The target was a non-heme iron oxygenase ferredoxin subunit from Pseudomonadota.

Target sequence: MDWKLVTSCNKVTPDSPFAYTEGDKKIALYKVDESYYATDNVCPHAYALMTDGFVEGDQVECPLHGAIFHIPTGKCLGPPADSDLTTYPVKVVDDKIYIFI

Starting nanobody, numbered sequentially along the chain: QVQLQESGGGLVQPGGSLRLSCAASGLTVSTNSAGWFRQAPGKEREFVAMIYSDGGSTDYADSVKGRFTISRDNGKNTVYLQMDSLKPEDTAVYYCAAVDKSLFRERGGRGGFSWGQGTQVTVSS

All structures and binding changes described here were computational predictions rather than experimental observations.

## Candidate 1

Substituting F to Y at position 113, in CDR3, was predicted to be tolerated, with essentially no change in affinity. The phenylalanine had rested against target P63 and L64, whereas the tyrosine touched only L64 and its hydroxyl found no partner. The starting design remained the parent sequence.

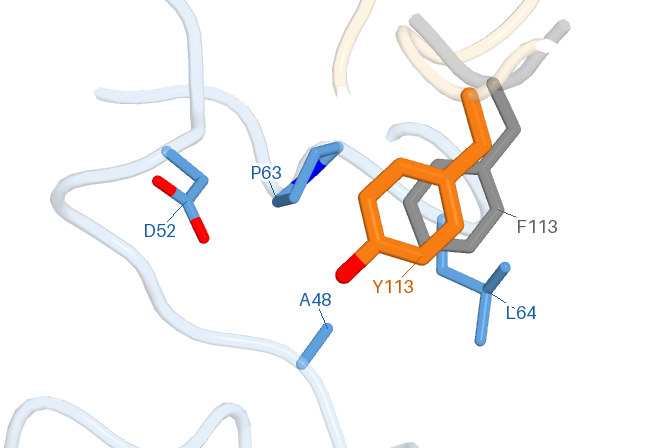
F to Y at position 113 near target A48, D52, P63 and L64, with the old side chain in gray, the new one in orange and target residues in blue. Throughout, dashed lines are the polar contacts of just the one model drawn; the text counts only contacts that most of the models share.

## Candidate 2

With S to T at position 33 (CDR1) and G to R at position 108 (CDR3), predicted affinity rose. Threonine preserved the serine's hydrogen bond to target D52, and neither residue at position 108 made lasting contact. The backbone of binder G111 gained a hydrogen bond to target E61, possibly through an adjustment of the loop. Neither substitution could be credited alone, and both entered the parent sequence.

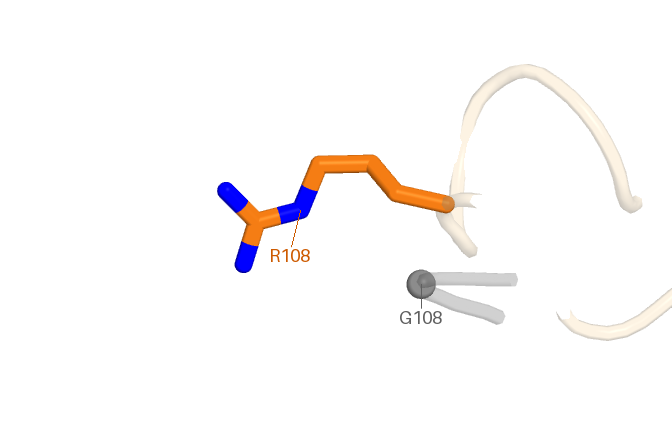
G to R at position 108, with no target residue close enough to be drawn.

## Candidate 3

Three CDR3 substitutions, V to I at position 99, R to L at position 107 and G to R at position 109, were together predicted to be advantageous. Valine had lain against the charged target D52, while isoleucine reached the nonpolar A48 and L64. Binder R109 formed a salt bridge with target E61, which glycine had only grazed. Position 107 made no persistent contact in either form.

Elsewhere, binder Y52 gained contact with target V42, binder S57 settled against target K26, and binder D54 traded its K26 salt bridge for a hydrogen bond to target T21. Binder T33 and F37 lost their contacts with target D52 and L64, respectively. Better packing and charge pairing may both have helped, and all three substitutions were carried forward.

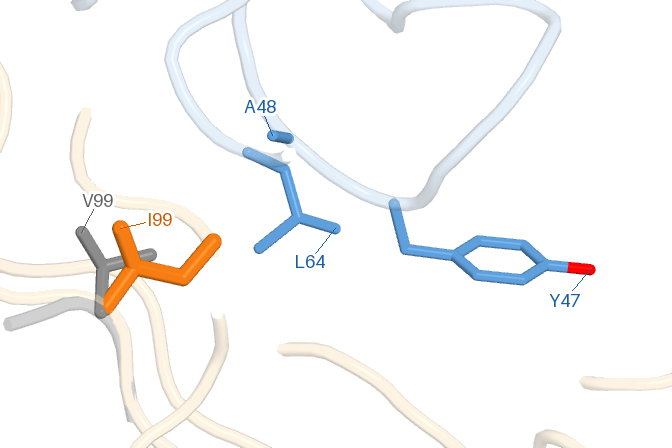
V to I at position 99 near target Y47, A48 and L64, with the old binder superimposed on the new pose.

## Candidate 4

Combining S to K at position 57 and D to M at position 59, both in CDR2, with G to Y at position 112 in CDR3 lowered predicted affinity sharply. Binder Y112 gained extensive contact with target F54, E61 and P63, including hydrogen bonds. However, binder K57 and M59 lay against target T21 and Y47, giving up the packing and salt bridge that their predecessors had made with target K26. Binder T58 also lost its backbone hydrogen bond to K26. Removing an acid and adding a base beside this lysine may have outweighed the new contacts. The parent sequence was kept.

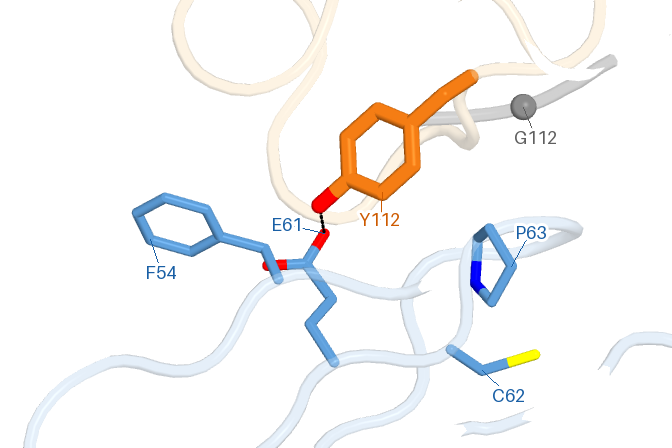
G to Y at position 112 near target F54, E61, C62 and P63, with the old binder superimposed on the new pose.

## Candidate 5

A single CDR2 substitution, D to I at position 54, was predicted to be severely damaging. The aspartate had hydrogen-bonded to target T21 and lain against L49, and with isoleucine the binder could not be placed reliably. A branched hydrocarbon probably suited this partly polar site, close to target K26, poorly. Aspartate was retained.

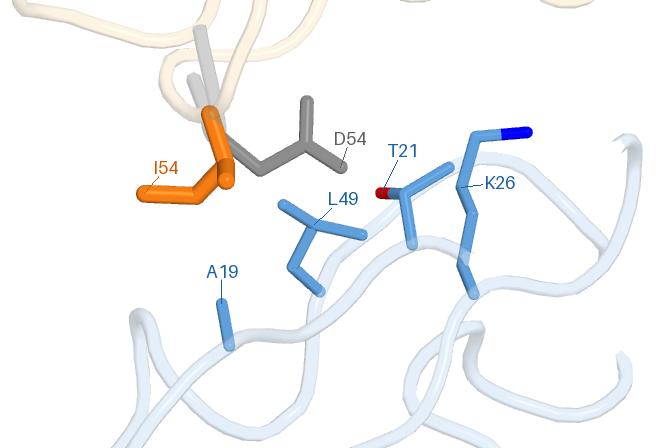
D to I at position 54 near target A19, T21, K26 and L49.

## Candidate 6

When T to W at position 33 was paired with R to F at position 108, predicted affinity fell steeply. In the parent sequence, T33 only brushed target Y47 and D52, and R108 had come to lie against target F54. The candidate gave no trustworthy complex, so crowding by tryptophan and loss of a positive charge near target E61 remained only possible explanations. Both substitutions were discarded.

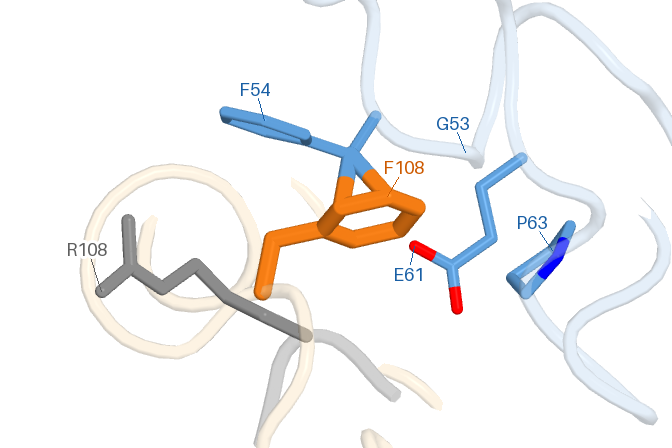
R to F at position 108 near target G53, F54, E61 and P63.

## Candidate 7

Changing T to P at position 33 was predicted to be damaging. Proline, like threonine, had only marginal contact with target D52. Binder R105 gained contacts with target T51 and D52, and binder R110 paired with target E61, but binder Y52, D54 and D59 lost interactions with target V42, T21 and K26, respectively. Proline's constrained backbone may have disturbed the neighboring CDR2. Threonine stayed in place.

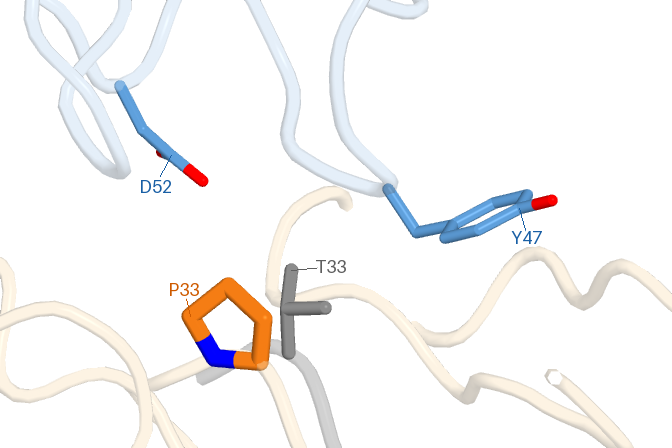
T to P at position 33 near target Y47 and D52.

## Candidate 8

Predicted affinity fell with S to A at position 53 (CDR2) and I to L at position 99. Lacking a hydroxyl, alanine gave up the hydrogen bond to target D52. Leucine kept contact with target L64 but touched P63 instead of A48. The missing hydrogen bond was a plausible cause, although the two effects were not separated. Neither substitution was adopted.

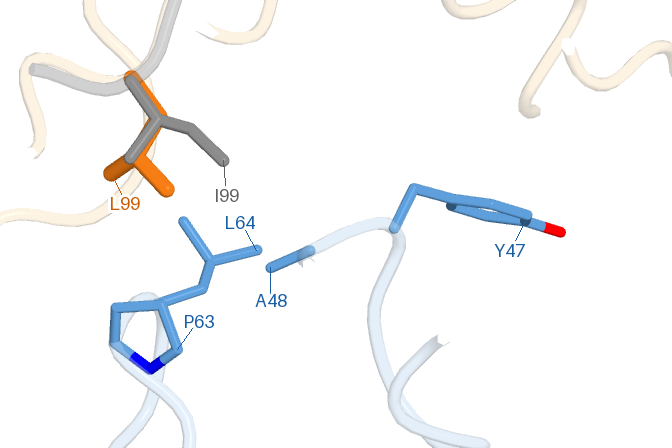
I to L at position 99 near target Y47, A48, P63 and L64.

## Candidate 9

F to Y at position 113, now made in the current parent sequence, was predicted to be advantageous. The ring still rested on target L64, and the tyrosine added a hydrogen bond to the backbone of target Y47. Binder R105 and R110 gained polar contacts with target T51 and E61, respectively, while binder D54 lost its bond to target T21. The contrast with candidate 1 suggested that the hydroxyl helped only when the surrounding interface positioned it near a partner. Y113 was carried forward.

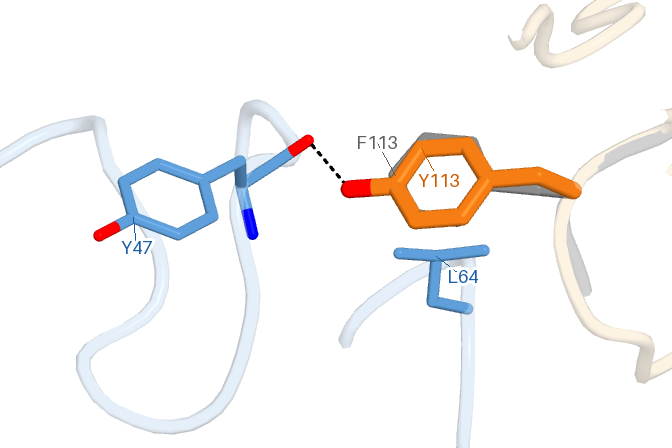
F to Y at position 113 near target Y47 and L64.

## Candidate 10

Reverting both I to V at position 99 and Y to F at position 113 lowered predicted affinity. Both residues still touched target L64, but valine no longer reached target A48, and phenylalanine could not hydrogen-bond to the target Y47 backbone. A new contact between binder F104 and target C62 apparently did not compensate. The parent sequence was unchanged.

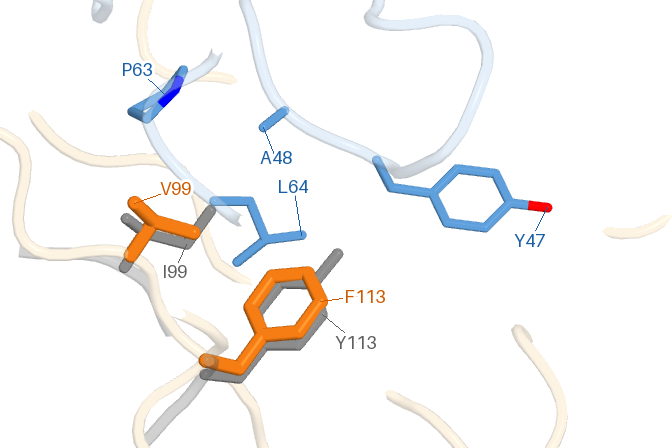
I to V at position 99 and Y to F at position 113 near target Y47, A48, P63 and L64.

## Candidate 11

With S to R at position 102, in CDR3, predicted affinity rose. Neither residue made sustained contact with the target. Binder D54 recovered its hydrogen bond to target T21, while binder G111 lost a backbone hydrogen bond with target L64. These contacts did not clearly explain the gain. R102 joined the parent sequence.

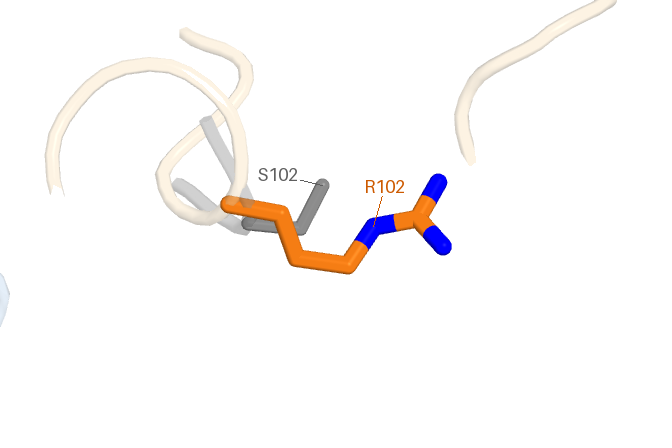
S to R at position 102, with no target residue close enough to be drawn.

## Candidate 12

On its own, I to V at position 99 was predicted to be tolerated, leaving affinity about the same. Valine touched target P63 and L64 in place of A48 and L64. Either branched side chain seemed adequate for this nonpolar patch, which pointed to position 113 as the likelier source of the loss in candidate 10. Isoleucine was kept.

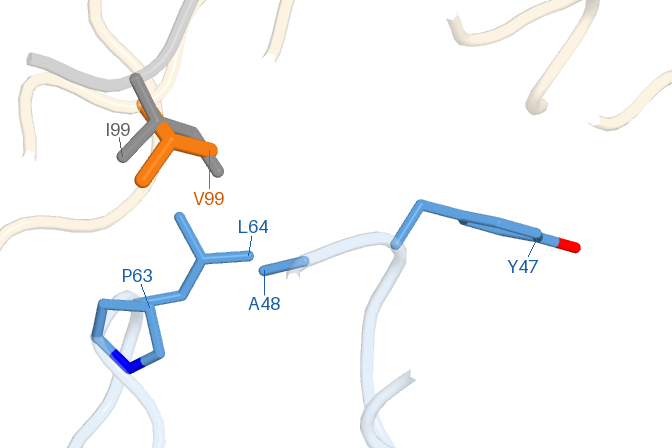
I to V at position 99 near target Y47, A48, P63 and L64.

## Candidate 13

The CDR2 substitution T to G at position 58 was predicted to be damaging. The threonine backbone had hydrogen-bonded to target K26, whereas glycine made no stable contact. Binder D54 and S57 formed new polar interactions with K26, but S57 lost its packing and D59 its salt bridge. Because the original bond used the backbone, glycine's flexibility may have mattered more than the missing hydroxyl. T58 was retained.

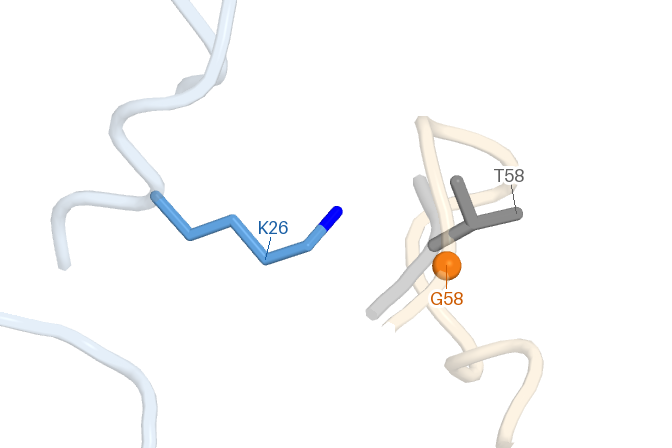
T to G at position 58 near target K26.

## Candidate 14

Predicted affinity dropped greatly after the substitution of Y to V at position 52, in CDR2. The tyrosine had spanned target K26, V42, Y47 and L49, and with valine no dependable binding pose emerged. Valine was probably too small to cover this broad, largely hydrophobic surface. The substitution was dropped.

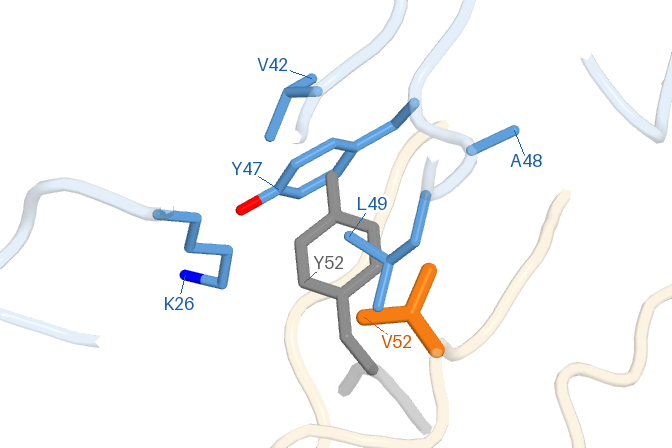
Y to V at position 52 near target K26, V42, Y47, A48 and L49.

## Candidate 15

Together, Y to L at position 52, S to A at position 53 and F to K at position 104 (CDR3) were predicted to be highly damaging. Of the tyrosine's partners, leucine kept only target L49, and alanine lost the hydrogen bond to target D52. Binder F104 had covered target G53, F54, E61, C62 and P63, whereas lysine touched only F54.

The pose shifted, with binder T33 and D59 gaining contacts and D54 and S57 losing theirs. Removing two aromatic anchors probably contributed, but no single substitution could be blamed. None was kept.

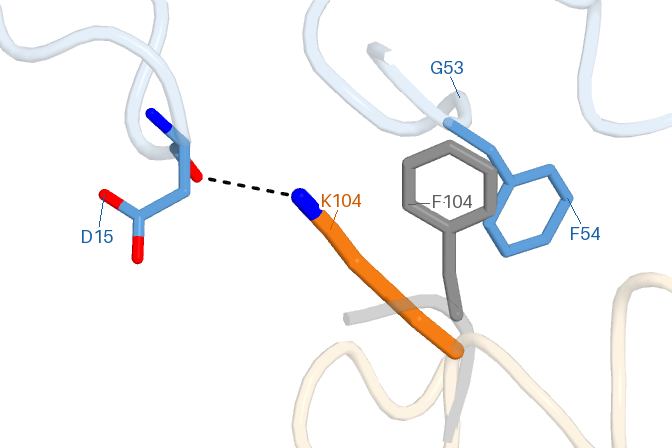
F to K at position 104 near target D15, G53 and F54, with the old binder superimposed on the new pose.

## Candidate 16

A large fall in predicted affinity followed Y to M at position 52, F to R at position 104 and Y to L at position 113. The complex could not be modelled with confidence. The original rings had covered the target surfaces around L49, F54 and L64, respectively, and nonaromatic side chains presumably matched them less well, although their separate effects were unknown. The parent sequence was retained.

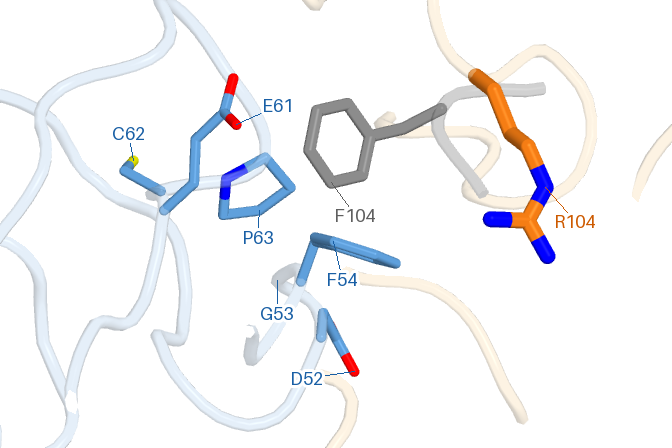
F to R at position 104 near target G53, F54, E61 and P63, with the variant superimposed on the earlier design's pose.

## Candidate 17

The lone reversion of Y to F at position 113 was predicted to be damaging. Phenylalanine lay against target Y47 and L64 but lacked the hydrogen bond to the Y47 backbone. This isolated the hydroxyl's contribution and agreed with candidates 9 and 10. Tyrosine was kept.

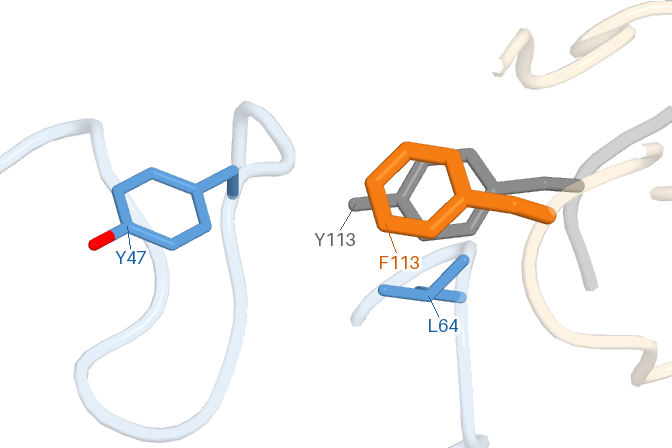
Y to F at position 113 near target Y47 and L64.

## Candidate 18

With D to V at position 54 and F to M at position 104, predicted affinity fell substantially. Valine touched target A19 and L49 but could not hydrogen-bond to T21. Methionine reached only target P63, leaving the rest of the phenylalanine's patch uncovered. Either loss could have contributed, and neither substitution was adopted.

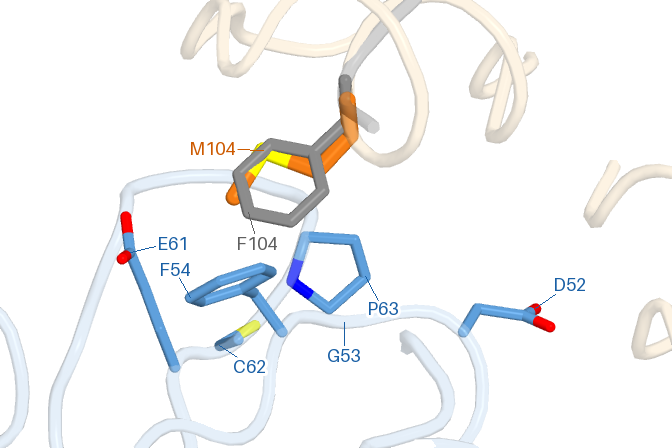
F to M at position 104 near target G53, F54, E61, C62 and P63.

## Final design and target preferences

Candidate 11 was the best design overall, with a confidently modelled interface and much higher predicted affinity than the start. It differed from the starting nanobody at T33, I99, R102, L107, R108, R109 and Y113.

Final sequence: QVQLQESGGGLVQPGGSLRLSCAASGLTVSTNTAGWFRQAPGKEREFVAMIYSDGGSTDYADSVKGRFTISRDNGKNTVYLQMDSLKPEDTAVYYCAAIDKRLFRELRRRGGYSWGQGTQVTVSS

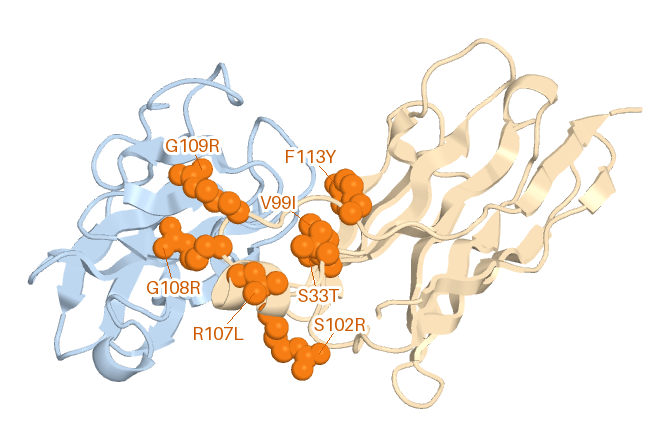
The final complex, with the target in pale blue, the binder in pale orange and side chains that differ from the start as orange spheres.

The predictions favored three aromatic anchors on the binder: Y52 across target K26, V42, Y47 and L49; F104 on the patch around target F54 and P63; and Y113 against target L64, with its hydroxyl bonded to the Y47 backbone. The evidence for F104 came only from combined substitutions. Binder position 99 accepted either isoleucine or valine, while F47 and M50, which were never varied, lay against target Y47.

Around these anchors, the modelled interface favored complementary polar groups. Binder D54 hydrogen-bonded to target T21, and binder S57, T58 and D59 engaged target K26. Binder S53, K101 and R105 met the acidic target D52, and binder R108 paired with target E61.

The predictions argued against nonaromatic replacements for the anchors, branched hydrophobic residues at position 54, proline at 33 and glycine at 58. Combinations that put tryptophan at 33, removed the hydroxyl at 53 or placed more positive charge beside target K26 were also disfavored.